The target is the transcription termination factor NusG from Thermoanaerobacterium.

Target sequence: MEKWYAVQTFTNQEEKVREKLIKLGIINVAIPTTTEIITKNGKEKIKTIKKYPNYVFFKAEMTAQNWHKIKNIQEVMWFTNVDAIPAPLTNEEVLRLQLEENLKRT

Starting nanobody, numbered sequentially along the chain: QVQLVESGGGLVQSGDSLRLSCTASGRTISNYFVGWYRQAPGKRRELVADITPNGNTLYADSVKGRFTISRDNTKDTVYLQMNSLKPEDTAVYYCNALNPLRSQSYWGKGTQVTVSS

Computed backbone of the complex, before any changes:
């Protein structure tokens, strides 16, 4: 059964990690964002900003092989002291992070 | 195991300020997402403000410009500065610490904030 997970990325690499997860067959990938109005040269622009910089969330059936492939994505950081498969997010955590609402499908 | 203790609540008048603290013991929370939530009687618990390990912040629209979340990792403490308080801010305020890489989430017991008109 598919569950939600998080990985930590290097700064500004969230979209590249999403693309690589998709290449691995993981289609449900969320990078939660919000919008902000900014002024540049006296002109208003709408800017999309990340709610949780350096994090990508995805829904997958996690196996040791899938985790190995995911942690070997160059832009994914990993913890040098821990080599365990990440635990899935609970339903409460998924709701807190609004992952189903922020899921991108096009 | 992590215990979270909120403090700084109380009874104040409209327009006043309060500063809430959420202090962790047992384990450091420097790598945790920490959020302040509030729950008024008969209502769902709602997110007020969130702060990431990197210090990025998010706010509910109802508190933007009035509330400020911050953290001091040397004290394992997260603060919520609440300015220009309104009666609508009356609630029990809870902190929650989440490490999504480990699926570890802890709640405090809450602190009451009451704002009279």
């Amino acid at each position: 059964m598919e569950k939600w997970y998080a990985v930590q990325t290097f700064t500004n690499q969230e979209e590249k990690v999403r693309e690589k997860l998709i290449k691995l067959g993981i289609i449900n990938v969320a990078i939660p964002t919000t919008t902000e109005i900014i002024t540049k040269n006296g002109k208003e622009k709408i800017k999309t900003i990340k709610k949780y910089p350096n994090y990508v969330f995805f829904k997958a059936e996690m196996t040791a092989q899938n985790w190995h492939k995911i942690k070997n994505i160059q832009e994914v950081m990993w913890f040098t002291n821990v080599d365990a498969i990440p635990a899935p997010l609970t339903n409460e955590e998924v709701l807190r992070l609004q992952l189903e609402e922020n899921l991108k499908r096009t | 195991q992590v215990q979270l203790v909120e403090s700084g609540g109380g009874l104040v008048q409209s327009g006043d300020s309060l500063r809430l603290s959420c202090t962790a013991s047992g384990r450091t929370i420097s790598n945790y997402f920490v959020g302040w939530y509030r729950q008024a009687p008969g209502k769902r618990r709602e997110l007020v403000a969130d702060i990431t390990p990197n210090g990025n912040t998010l706010y509910a629209d109802s508190v933007k410009g009035r509330f400020t979340i911050s953290r001091d990792n040397t004290k394992d403490t997260v603060y919520l500065q609440m300015n220009s308080l309104k009666p609508e801010d009356t609630a029990v305020y809870y902190c929650n610490a989440l490490n999504p890489l480990r699926s570890q989430s802890y709640w405090g017991k809450g602190t009451q904030v009451t704002v009279s008109s």

Every structure and effect described here comes from computational prediction, not from measurement.

So here's the deal with the F33->L mutant: it is predicted to bind the target worse. The mutation trades an aromatic ring in the binder's CDR1 for a smaller, branched side chain. Neither this mutant nor the starting design settles reliably on the target, so contacts cannot explain the drop.

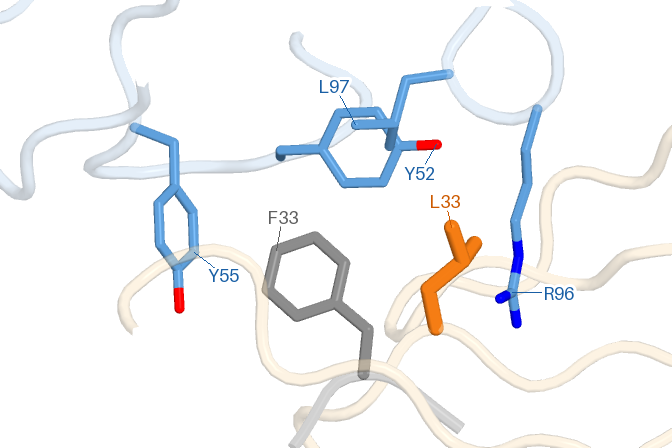
F33->L near target Y52, Y55, R96 and L97, with the old side chain gray, the new one orange and target residues blue. Throughout, dashed lines are the polar contacts of just the one model drawn; only those that persist from model to model count as bonds in the text.

Relative to the running best, still the starting design, F33->Y weakens the predicted association. Tyrosine keeps the ring and adds a hydroxyl, but the binder's placement remains too uncertain to give that group a partner.

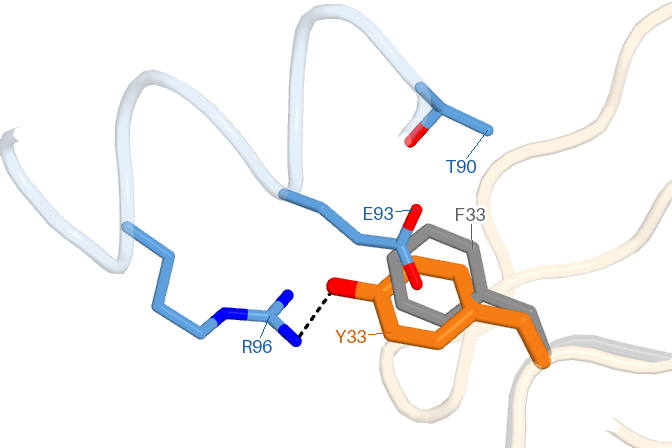
F33->Y near target T90, E93 and R96, with the old binder overlaid on the new pose.

For P53->Y, predicted affinity stays about level. Replacing a rigid CDR2 proline with a large aromatic residue leaves the binding mode unresolved, and the mutation is not kept.

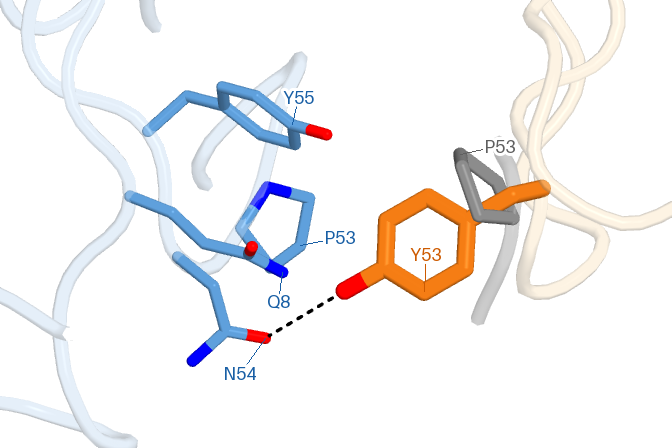
P53->Y near target Q8, P53, N54 and Y55.

With N96->E/L98->I/S103->R, the binder is expected to hold the target less well. These mutations put two charges and a beta-branched residue into CDR3. Without a dependable pose, none can be singled out as the cause.

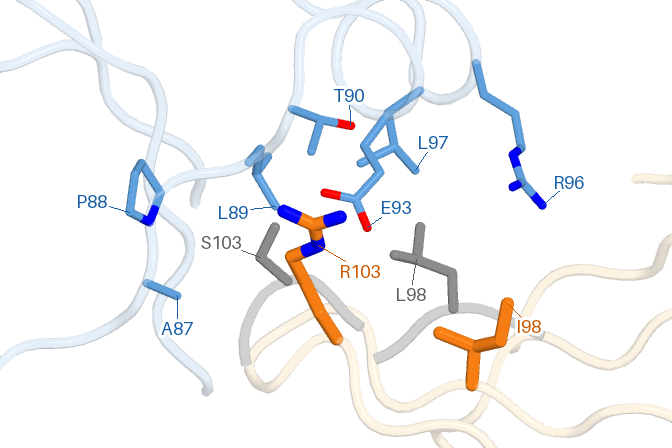
S103->R and L98->I near target A87 to T90, E93, R96 and L97.

Compared with the running best, D50->E/L98->I/S103->R weakens the modelled association. The same two CDR3 mutations now accompany a longer acidic side chain in CDR2, and the pose is again uncertain. The shared pair could be responsible, but it is never tested alone.

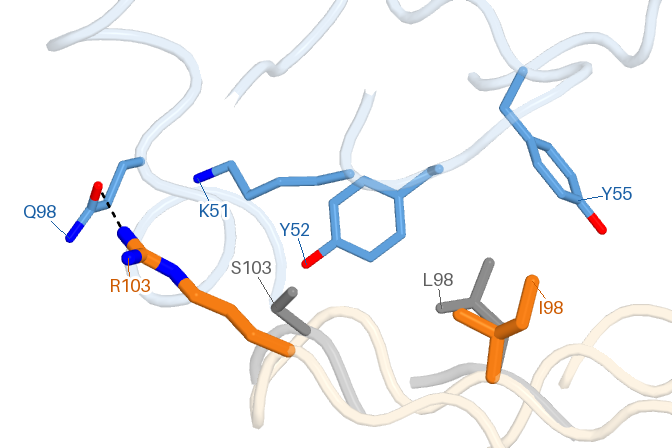
S103->R and L98->I with target K51, Y52, Y55 and Q98, the old binder overlaid on the new pose.

The L101->W mutant shows a loss in predicted affinity. Tryptophan offers CDR3 more nonpolar surface, which generally helps only where there is room to bury it. No trustworthy contacts show whether that is the problem here.

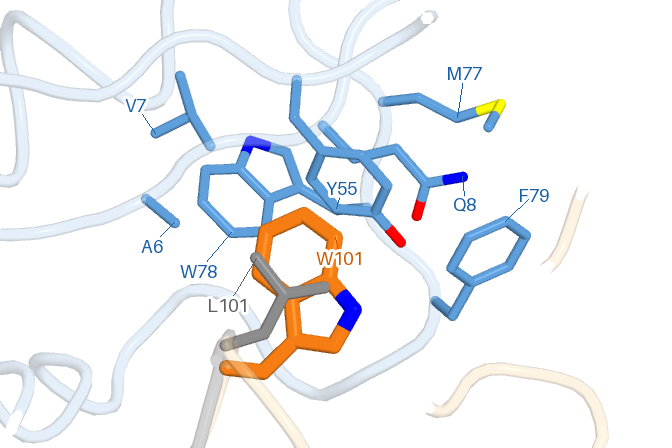
L101->W near target A6 to Q8, Y55 and M77 to F79.

Here's the deal with A97->D: it is predicted to bind worse. A small nonpolar residue at the base of CDR3 becomes charged. That could disturb the loop's footing, although this is a guess while the complex remains ill-defined.

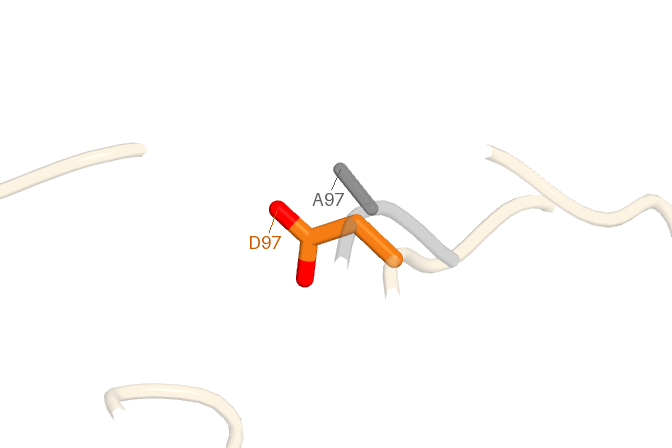
A97->D, with the old binder overlaid on the new pose and no target residue close enough to draw.

Against the running best, P100->R loosens the predicted association. CDR3 loses proline's backbone constraint and acquires a long, flexible cation. With no credible placement before or after, the two effects cannot be separated.

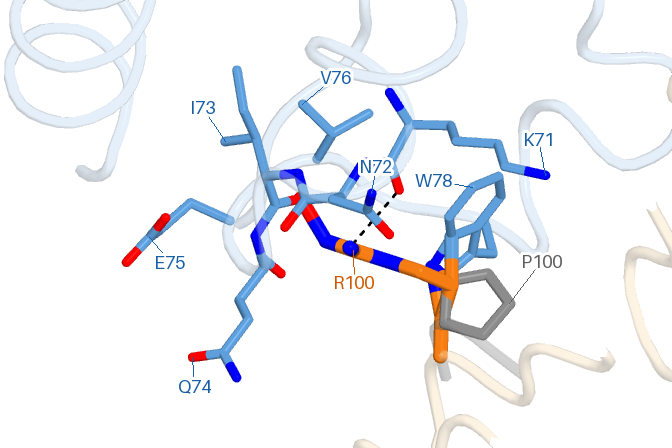
P100->R near target K71 to V76 and W78, with the old binder overlaid on the new pose.

N54->S brings a gain in predicted affinity. The binder now has a defined pose, in which the new CDR2 serine just grazes target P53. So light a contact hardly explains the gain, but a smaller polar side chain may let CDR2 approach the target's loop more closely. This mutant becomes the running best.

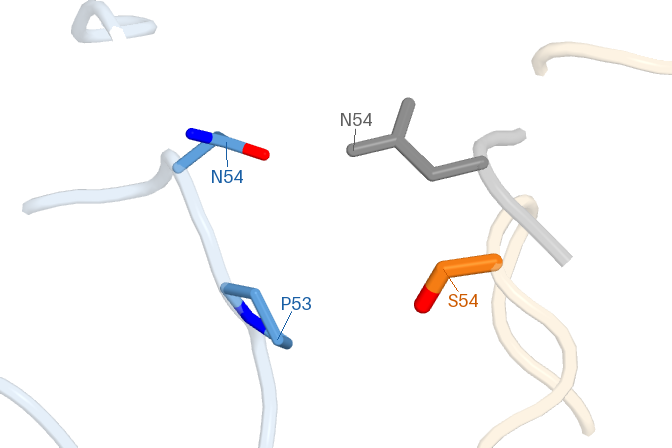
N54->S near target P53 and N54.

As for L58->I, it is predicted to bind the target better. In CDR2, leucine rests against target K51, while isoleucine touches both K51 and Y52. Elsewhere, binder Y37 gains a hydrogen bond to target R96, binder S105 gains one to target E93, and binder L98 meets target L97. A salt bridge between binder R45 and target E92 is lost.

Moving a side-chain branch therefore seems to reseat the binder against the target's helix, and the benefit may come largely from there. I58 is carried forward with S54.

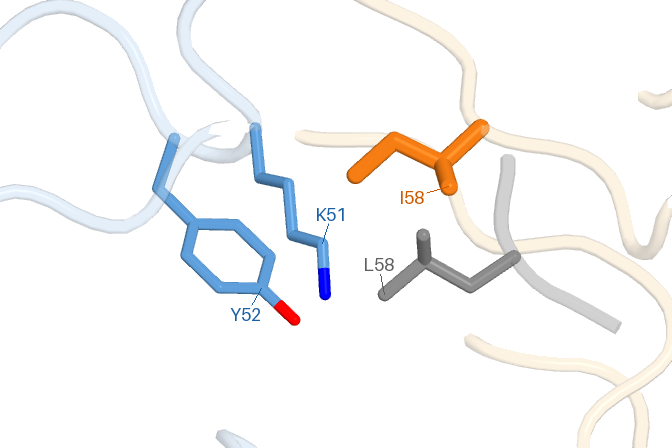
L58->I near target K51 and Y52.

Relative to the running best, N56->Y greatly weakens the predicted association. The CDR2 asparagine hydrogen-bonds to the backbone of target K51 and lies against target P53. Tyrosine gives up both interactions and leans on target T34 and K51 instead. Binder L98 also loses target L97, and binder S105 loses its contact and hydrogen bond with target E93. In this background, the ring apparently costs a polar anchor and shifts CDR3 on the helix, so N56 stays.

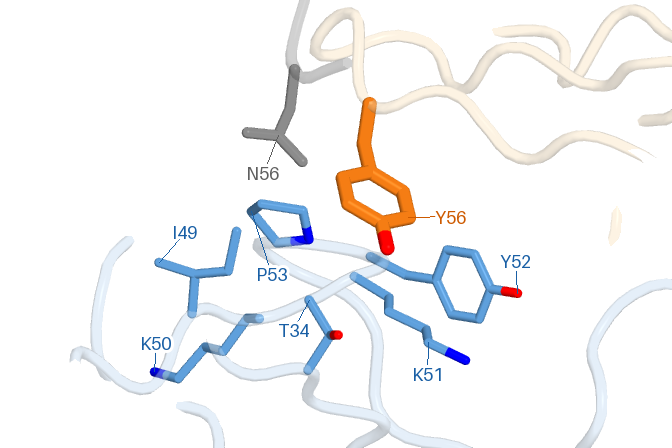
N56->Y near target T34 and I49 to P53.

For P100->W, the loss in predicted affinity is large. The binder's proline nestles against the rings of target Y55 and F57, whereas the tryptophan mutant has no reliable pose at all. Proline is compact and nonpolar, suits aromatic faces and stiffens CDR3. Tryptophan probably offers too much bulk and too little constraint, a reading that also fits the earlier arginine.

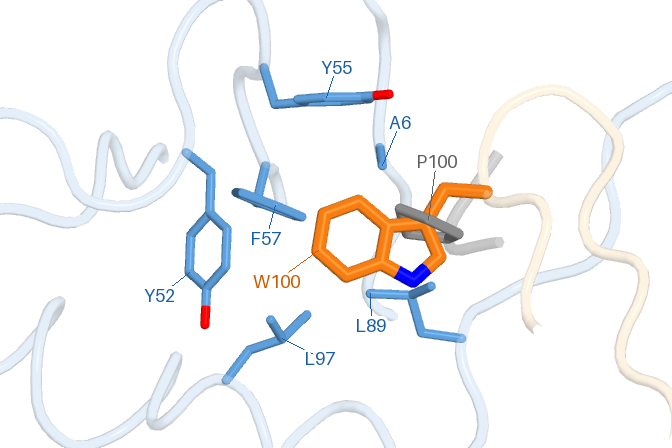
P100->W near target A6, Y52, Y55, F57, L89 and L97.

So here's the deal with N31->M/F33->L/N56->Y: it is predicted to bind far better. In CDR1, N31 has no consistent partner, but methionine lies against target Y55 and hydrogen-bonds to it through the backbone. Binder F33 touches target Y52, Y55 and L97, while leucine keeps Y52 and L97 and exchanges Y55 for R96. Binder Y56 again trades the K51 backbone bond and the P53 contact for target T34 and K51.

This time, binder T52 gains a hydrogen bond to the backbone of target K51 and sits against that residue. Binder D50 comes up against target R96, which binder L98 releases, and binder I58 leaves target K51 and Y52.

L33 and Y56 each fared worse alone, although L33 was tried on a binder with no settled pose. Perhaps the smaller leucine lets CDR1 reseat around Y55 while T52 replaces the lost polar anchor. No single mutation can take the credit, and all three enter the running best.

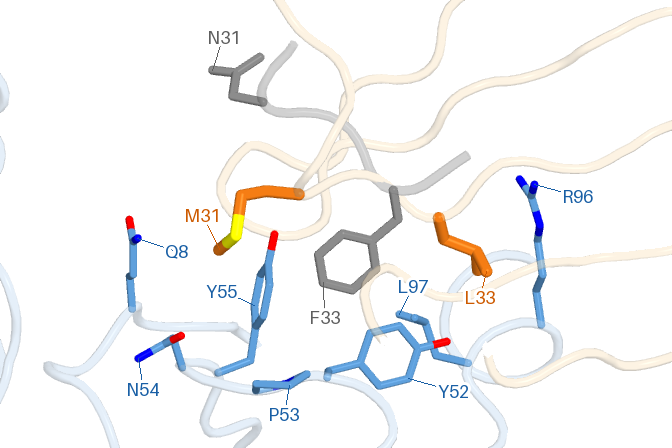
F33->L and N31->M near target Q8, Y52 to Y55, R96 and L97.

Compared with that running best, L33->F/G35->R/P100->L sharply weakens the modelled association. Before the change, binder L33 contacts target Y52, R96 and L97, binder G35 only brushes R96, and binder P100 sits against target Y55, F57 and L97. Afterwards the pose is no longer dependable. All three mutations add bulk, and the new arginine could be repelled by target R96. Crowding, charge and a looser CDR3 are all plausible causes, and the mutant is dropped.

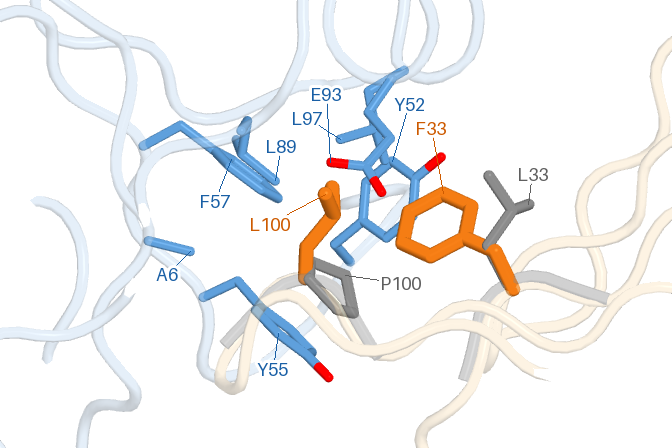
P100->L and L33->F near target A6, Y52, Y55, F57, L89, E93 and L97, with the mutant overlaid on the earlier pose.

M31->Q gives a steep fall in predicted affinity. Glutamine still touches target Y55, but the backbone hydrogen bond disappears, and binder L33 loses target Y52. The two side chains are similar in length, so methionine's nonpolar character probably helps seat CDR1 against the ring. This isolates M31 as important in the current background, and it stays.

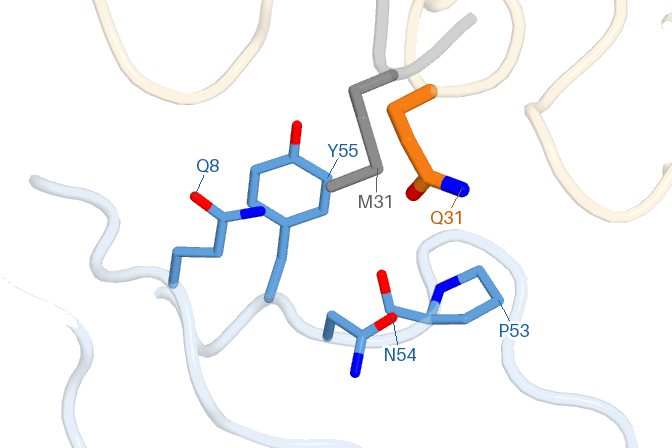
M31->Q near target Q8, P53, N54 and Y55.

With L98->Y, the binder is expected to bind far worse. Tyrosine keeps this CDR3 leucine's contacts with target E93 and L97 and adds a hydrogen bond to E93, but binder L33 loses target L97. The larger ring may displace its neighbors, and a hydrogen bond that competes with water may repay little of that cost. Leucine is retained.

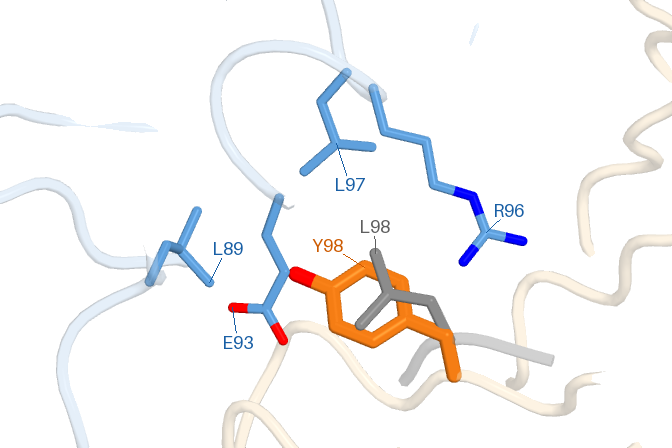
L98->Y near target L89, E93, R96 and L97.

The best design overall carries N31->M/F33->L/N54->S/N56->Y/L58->I. It has a confidently modelled interface and is predicted to bind far better than the start.

Final sequence: QVQLVESGGGLVQSGDSLRLSCTASGRTISMYLVGWYRQAPGKRRELVADITPSGYTIYADSVKGRFTISRDNTKDTVYLQMNSLKPEDTAVYYCNALNPLRSQSYWGKGTQVTVSS

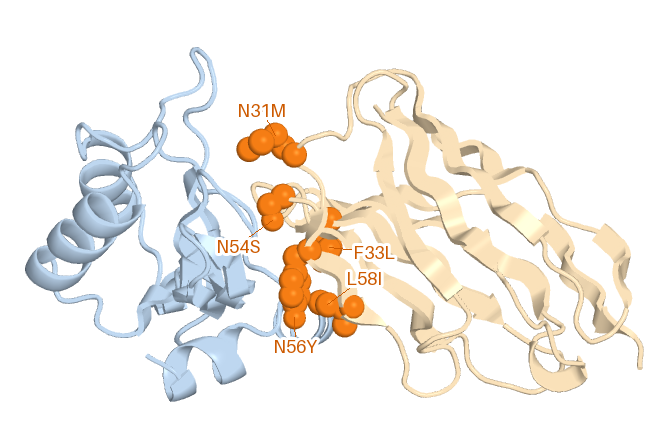
The final complex, with the target pale blue, the binder pale orange and side chains that differ from the start shown as orange spheres.

The predictions favor a binder that covers target Y52, Y55, F57 and L97 with nonpolar side chains of modest size. Binder M31 meets Y55, L33 bridges Y52 and the helix, L98 rests on E93 and L97, and P100 fits against Y55, F57 and L97. Binder P53 adds contact with Y52, while L101 covers Y55 and the target strand from A6 to Q8.

Around this core, the models favor well-placed polar groups. Target R96 forms a salt bridge with binder D50 and hydrogen bonds with binder Y37 and N96. Small hydroxyl residues suit the exposed backbone: binder T52 bonds to target K51, binder S54 to K50 and K51, and binder S103 to P88, as well as to E93. These pairings come from the final model, and most are not tested individually.

The predictions argue against large aromatics at binder positions 98, 100 and 101, a polar replacement for M31, a charge at 97 or 100, and probably added bulk or positive charge beside target R96. They favor L33 and Y56 only as part of the combination with M31, so those choices should be judged together.